The target is a bacterial leucine-responsive transcriptional regulator of the Lrp/AsnC family. Its binding site combines an exposed β-strand with a neighbouring helix and loops.

Target sequence: MDTIDRQILRELQRNARITNEELAEKVHLSPSPCLRRVRKLEANGLIEGYSAKVNQEACGLAMNVFVSVRLEKPEEHIIRHFEEAVATLDEIIECYLIAGNRDYLLRVVAADLKDYERFIRERFSKVPGIDSIESSFAFGHVKQQAGLPL

Starting minibinder, 82 residues: SDEETREELEEILKVPGKRNEFLRQLTEILLENEREGLDNITVIIRYDGEEVKARTAREFVEALKIYIDKDDFTISIPRRFN

Structures and outcomes here are computed, not measured: every effect comes from comparing predicted complexes. Each design mutates the binder and is compared with the working design, the best so far, which changes only where stated.

At the start, the binder's third strand pairs with the target strand around Ile133 and Ser135, while its second helix lies against target Leu113.

The predicted affinity conferred by Gln25Asn + Phe81Leu roughly equals that of the working design. In helix 2, the shorter Asn25 loses glutamine's hydrogen bond to the backbone of target Leu113. Leu81, in the C-terminal tail, keeps phenylalanine's contacts with target Ser125, Ile130 and Ile133 and adds Phe124, so an aliphatic side chain seems to fit this largely hydrophobic patch.

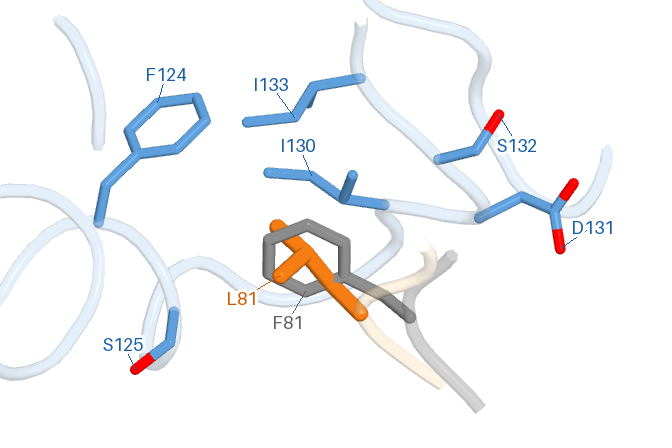
Phe81Leu beside target Phe124, Ile130 and Ile133, with the old side chain gray, the new one orange and target residues blue. Throughout, dashed lines are the polar contacts of just the one model drawn; the discussion ignores those that don't recur across predictions.

Mutations: Ile75Arg + Arg79Glu. Predicted effect on the binder's hold on the target: far looser. No reliable pose emerges. Both positions are on strand 3, where Ile75 grazed target Phe137 and Phe139, and Arg79 formed a salt bridge with target Glu117. A charge beside aromatic rings or an acid facing an acid could each be costly.

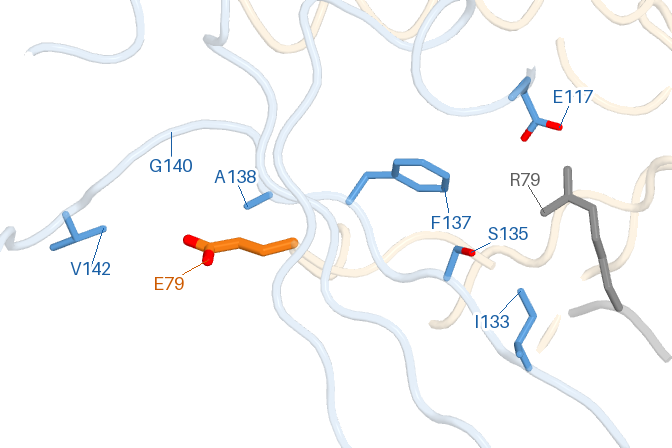
Arg79Glu laid onto the earlier design's pose, near target Glu117, Ile133 and Ser135.

Carrying Leu38Arg + Phe81Met, the modelled complex appears more stable than the working design. Flexible Met81 retains the tail's contacts and adds target Phe124 and Ser132, while binder Ile29 now reaches target Glu117. Loop residue 38, formerly without a steady contact, places its new positive charge near target Arg121, which does not explain a gain. Both mutations enter the working design.

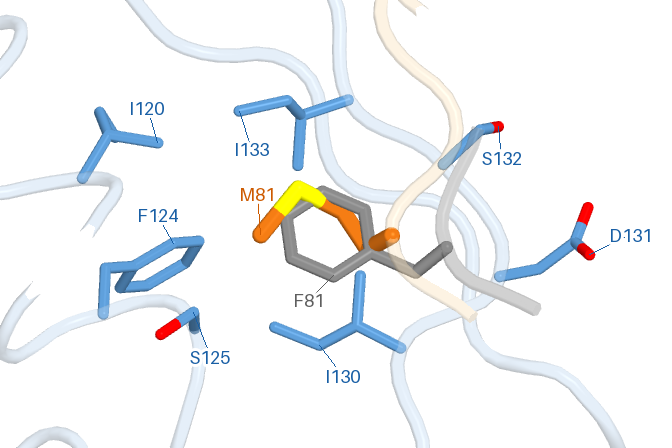
Phe81Met among target Phe124, Ser125, Ile130 and Ile133.

The Lys18Tyr + Ile77Asn design's predicted engagement with the target likely fades. Its placement is uncertain. Tyrosine cannot form the salt bridge that loop residue Lys18 made with target Glu57, and polar asparagine is probably a poor substitute for the strand 3 isoleucine resting on target Phe137.

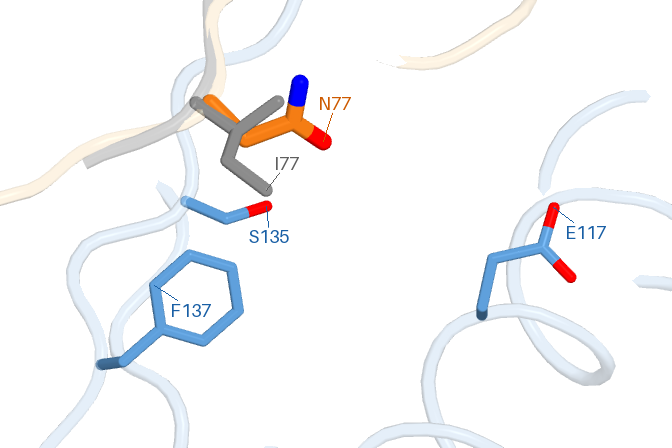
Ile77Asn near target Glu117, Ser135 and Phe137.

The predicted affinity conferred by Arg46Pro + Asn82Arg trails that of the working design. Terminal Arg82 turns a glancing contact into a salt bridge with target Asp131, but Pro46 gives up one with target Glu134. Proline also lacks a backbone amide hydrogen and may disturb the binder's first strand.

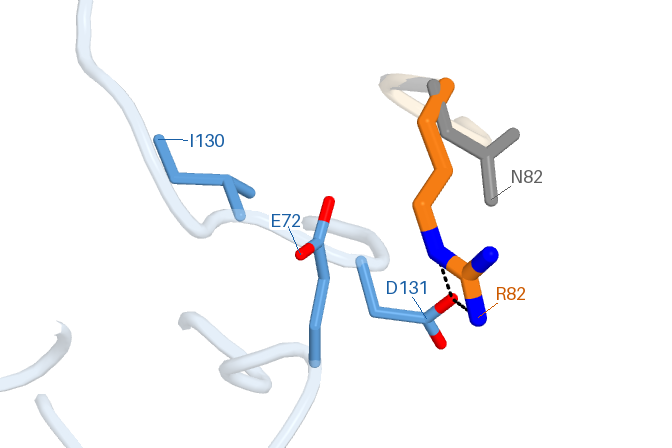
Asn82Arg beside target Glu72, Ile130 and Asp131.

Mutations: Leu26Trp + Ser76Asn. Predicted effect on the binder's hold: far looser. The model finds no dependable arrangement. Tryptophan may be too bulky where Leu26, in helix 2, met target Leu113, and asparagine may not reproduce the hydrogen bond from strand residue Ser76 to target Glu134.

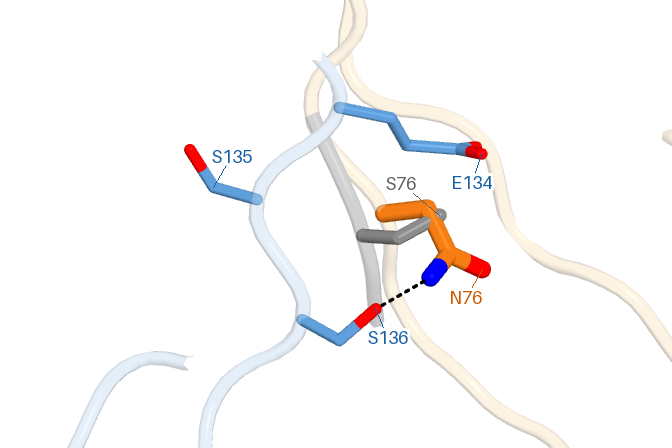
Ser76Asn alongside target Glu134, Ser135 and Ser136.

Carrying Pro78Leu + Met81Phe, the modelled complex appears far more stable than the working design. Leu78 only brushes the target, whereas proline rested on target Glu134, so any benefit may come from a more regular strand 3. The restored Phe81 keeps all of methionine's contacts and also packs against target Asp131. Binder Glu36 gains a salt bridge to target Arg121, while Lys18 loses its bridge to target Glu57. This becomes the working design.

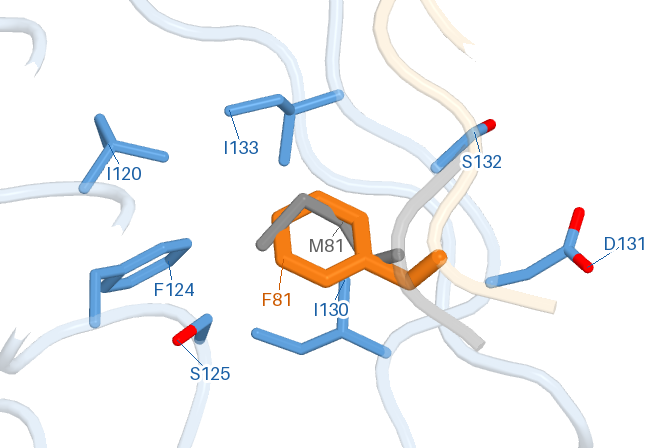
Met81Phe among target Phe124, Ser125, Ile130 and Ile133.

The Leu26Gln + Phe81Tyr design's predicted engagement likely weakens. Gln26 still touches target Leu113, but offers an amide to a hydrocarbon surface. Tyr81 loses target Phe124 and Ser132, perhaps because its hydroxyl shifts the ring. The binder's Glu36 salt bridge and Phe22's contact with target Met63 also disappear.

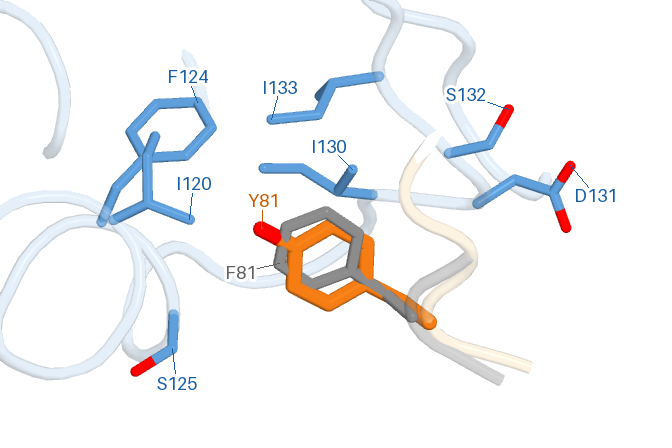
Phe81Tyr beside target Phe124, Ile130 and Ser132.

The predicted affinity conferred by Phe22Tyr + Ile77Asn falls far below that of the working design. In helix 2, Tyr22 stays against target Leu113, Phe137 and Phe139 but loses Met63. Asn77 keeps its backbone hydrogen bond to target Ser135 yet no longer packs on Phe137. Both bring polarity to one hydrophobic cluster, which plausibly accounts for the drop.

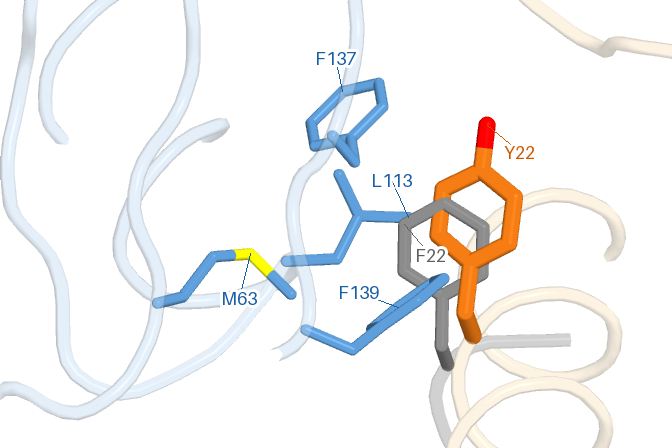
Phe22Tyr among target Met63, Leu113, Phe137 and Phe139.

Mutations: Lys18Pro + Glu62Asp. Predicted effect on the binder's hold: neither tighter nor looser. Lys18 by now only grazes target Phe139, so little is lost when proline makes no lasting contact. Position 62, in helix 3, has no steady target partner with either acid.

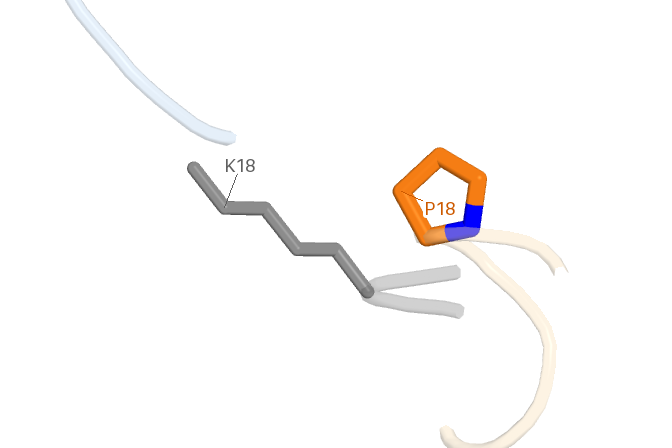
Lys18Pro, with no target residue close enough to be drawn.

Carrying Ser76Val + Arg79Tyr, the modelled complex appears less stable than the working design. Val76 still lies against target Glu134 but has no hydroxyl to bond with it. Tyr79 keeps the strand pairing and the contact with target Ile120, but forfeits the salt bridge to target Glu117. Binder Glu36 loses its bridge too, so these missing polar interactions may share the cost.

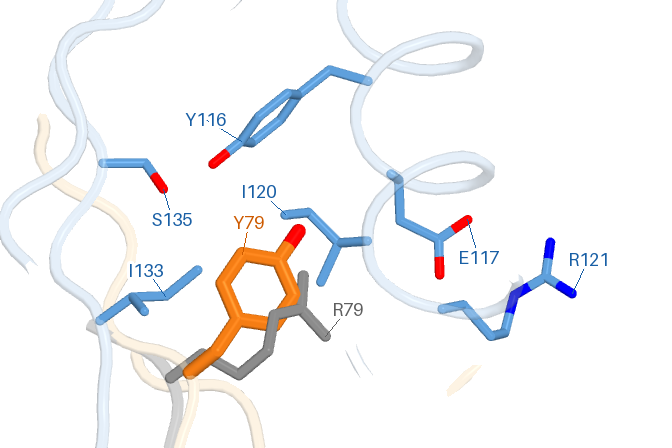
Arg79Tyr near target Glu117, Ile120, Arg121 and Ile133.

The Ile77Phe + Phe81His design's predicted engagement likely fades sharply. Phe77 retains isoleucine's contacts, although its larger ring may fit less well against target Phe137. His81 gains a hydrogen bond to the backbone of target Ser125 but lets go of target Phe124 and Ile133, apparently a poor exchange. Binder Glu36 again loses its salt bridge.

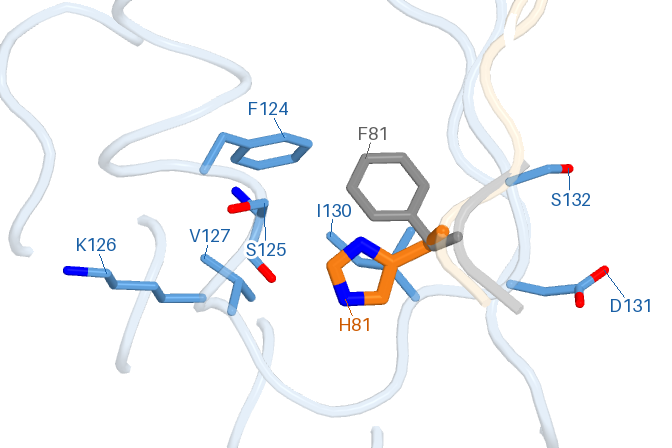
Phe81His near target Phe124, Ser125 and Ile130.

The predicted affinity conferred by Ile75Leu + Phe81His trails that of the working design. Leu75, like isoleucine, only skims the target strand. His81 makes the same trade of hydrophobic packing for a hydrogen bond as before, making it the likelier cause, though it is never tested alone.

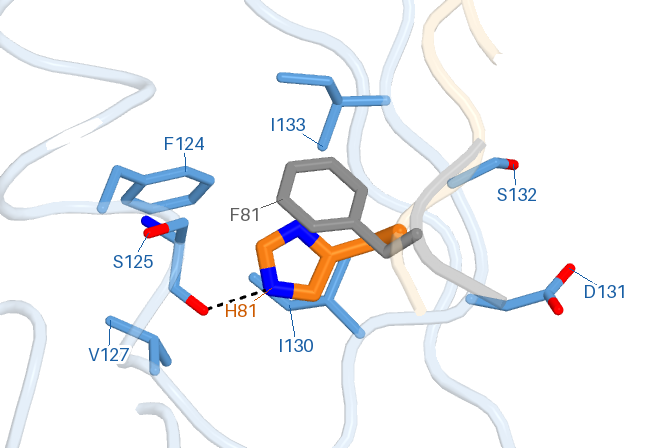
Phe81His beside target Phe124, Ser125, Ile130 and Ile133.

Mutations: Ser76Lys + Asn82Gln. Predicted effect on the binder's hold: about unchanged. Lys76 replaces serine's hydrogen bond to target Glu134 with a salt bridge, but binder Arg46 loses its own bridge to that glutamate, so one partner seems simply to displace another. The longer Gln82 hydrogen-bonds to target Glu72, with no evident net gain.

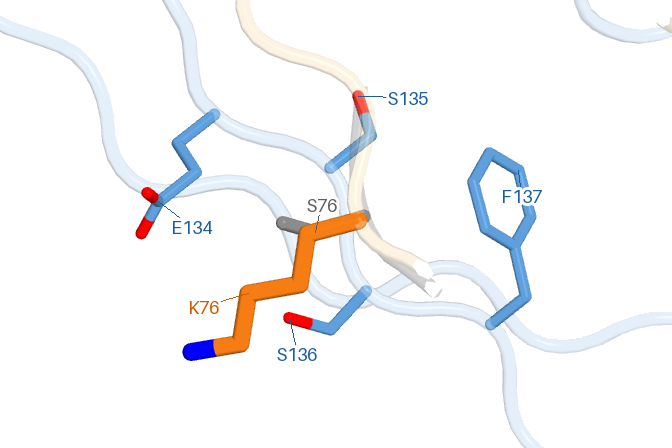
Ser76Lys alongside target Glu134, Ser135 and Ser136.

Carrying Arg79Glu + Phe81Leu, the modelled complex appears about as stable as the working design. Leu81 again covers target Phe124, Ile130 and Ile133. Glu79 keeps its backbone bond to target Ile133 but now faces the like charge of target Glu117, and binder Glu36 loses its salt bridge. Removing arginine's positive charge from beside target Arg121 may compensate. This tolerance points to Ile75Arg in the earlier large drop, although the binder background differs.

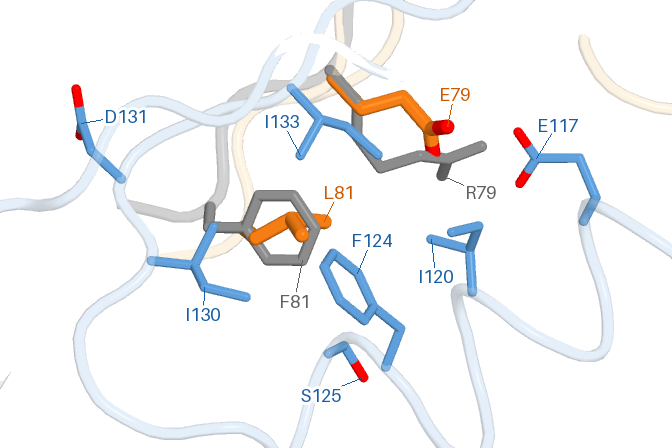
Phe81Leu and Arg79Glu near target Glu117, Ile120, Phe124 and Ile133.

The Ile29Leu + Ile75Phe design's predicted engagement likely weakens. In helix 2, Leu29 keeps target Glu117 but loses Leu113, and binder Gln25 loses its hydrogen bond and packing with target Asp112. Phe75 gives up isoleucine's light touch on target Phe137. The helix may sit less snugly with these differently shaped side chains.

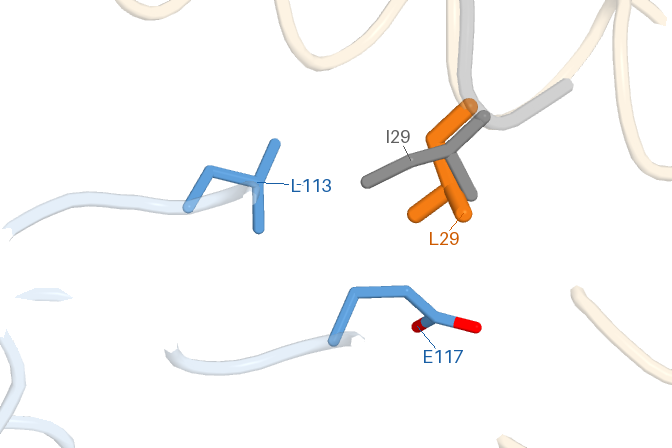
Ile29Leu beside target Leu113 and Glu117.

The predicted affinity conferred by Phe22Asp + Glu36Asp falls far short of the working design's. Small, charged Asp22 makes only glancing contact with the hydrophobic cluster that phenylalanine filled, and binder Leu26 comes off target Leu113. Asp36, one methylene shorter than glutamate, no longer bridges to target Arg121. The lost packing is probably the larger cost.

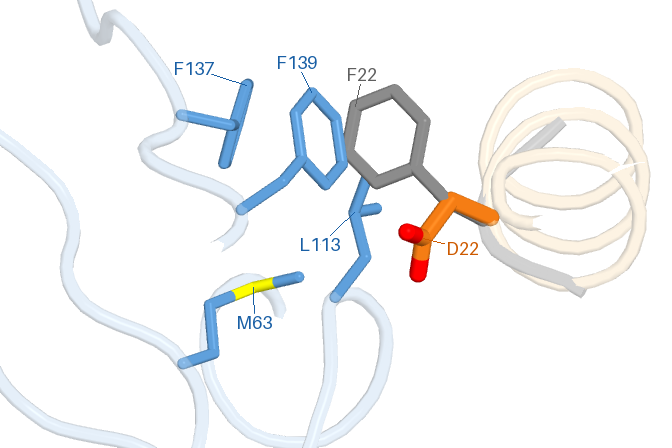
Phe22Asp among target Met63, Leu113, Phe137 and Phe139.

Mutations: Arg79Tyr + Phe81Tyr. Predicted effect on the binder's hold: looser. Tyr79 gives up the salt bridge to target Glu117, Tyr81 misses target Phe124, and binder Glu36 loses its bridge. Since the design with Glu79 holds level without either bridge, ring bulk at 79 or the hydroxyl at 81 may matter more.

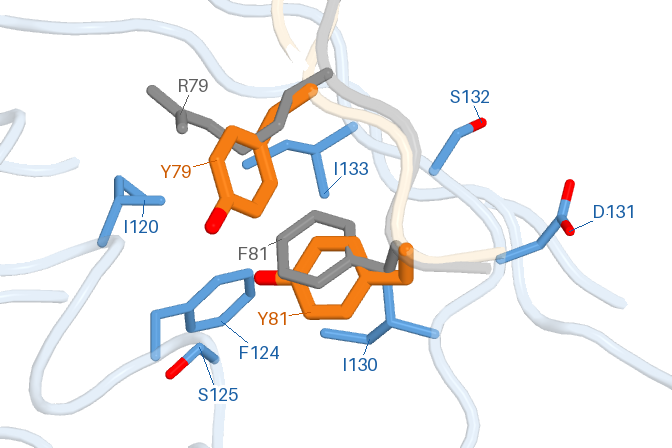
Phe81Tyr and Arg79Tyr near target Ile120, Phe124, Ile130 and Ile133.

Carrying Arg46Gln + Asn82Asp, the modelled complex appears as stable as the working design. Gln46 drops the salt bridge to target Glu134, and Asp82 loses a faint contact with target Glu72. That bridge therefore looks dispensable, suggesting that the earlier drop with Arg46Pro + Asn82Arg came from proline's backbone or from Arg82.

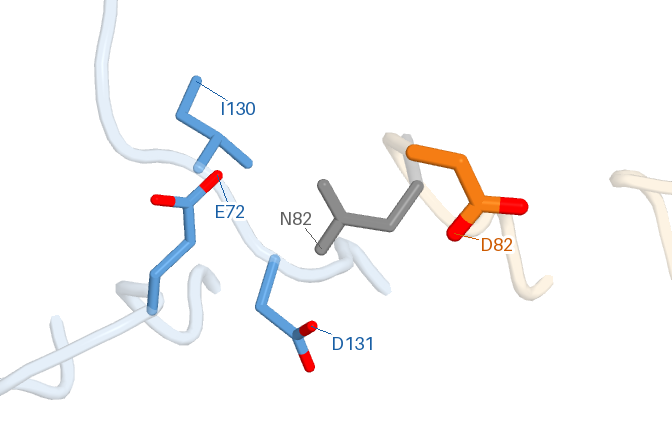
Asn82Asp near target Glu72, Ile130 and Asp131.

The best design overall is the starting binder with Leu38Arg + Pro78Leu, position 81 having returned to phenylalanine. Its interface is modelled with confidence and its predicted binding is far better than at the start, though neither mutation is tested alone.

Final sequence: SDEETREELEEILKVPGKRNEFLRQLTEILLENEREGRDNITVIIRYDGEEVKARTAREFVEALKIYIDKDDFTISILRRFN

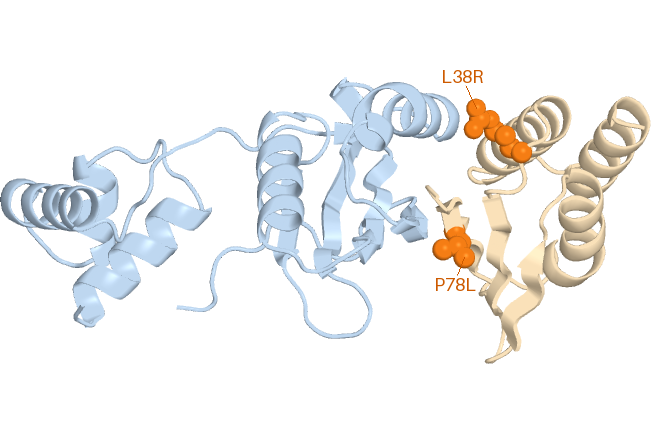
The whole final complex, with the target pale blue, the binder pale orange and the side chains that differ from the start as orange spheres.

The predictions favor a binder that pairs its backbone with target Asp131, Ile133 and Ser135, using a proline-free strand, and covers the hydrophobic patches at both ends. At one end, binder Phe22 and Ile77 meet the cluster of target Met63, Leu113, Phe137 and Phe139, with binder Leu26 and Ile29 on Leu113 and Ile75 at the edge. At the other, binder position 81 needs a nonpolar side chain against target Phe124, Ile130 and Ile133. Phenylalanine serves in the best design, and leucine and methionine also appear compatible.

Polar positions seem more forgiving. Serine or lysine at binder 76 can partner target Glu134, and binder 79 accepts arginine or glutamate, though designs with tyrosine there fare worse. Binder Glu36 pairs with target Arg121, but no individual salt bridge proves essential. Because the mutations come in pairs, these preferences remain inferences. The predictions argue mainly against polar or charged groups at binder 22, 26, 77 and 81, extra bulk at 26, 75 and 77, and proline in the binder's strands.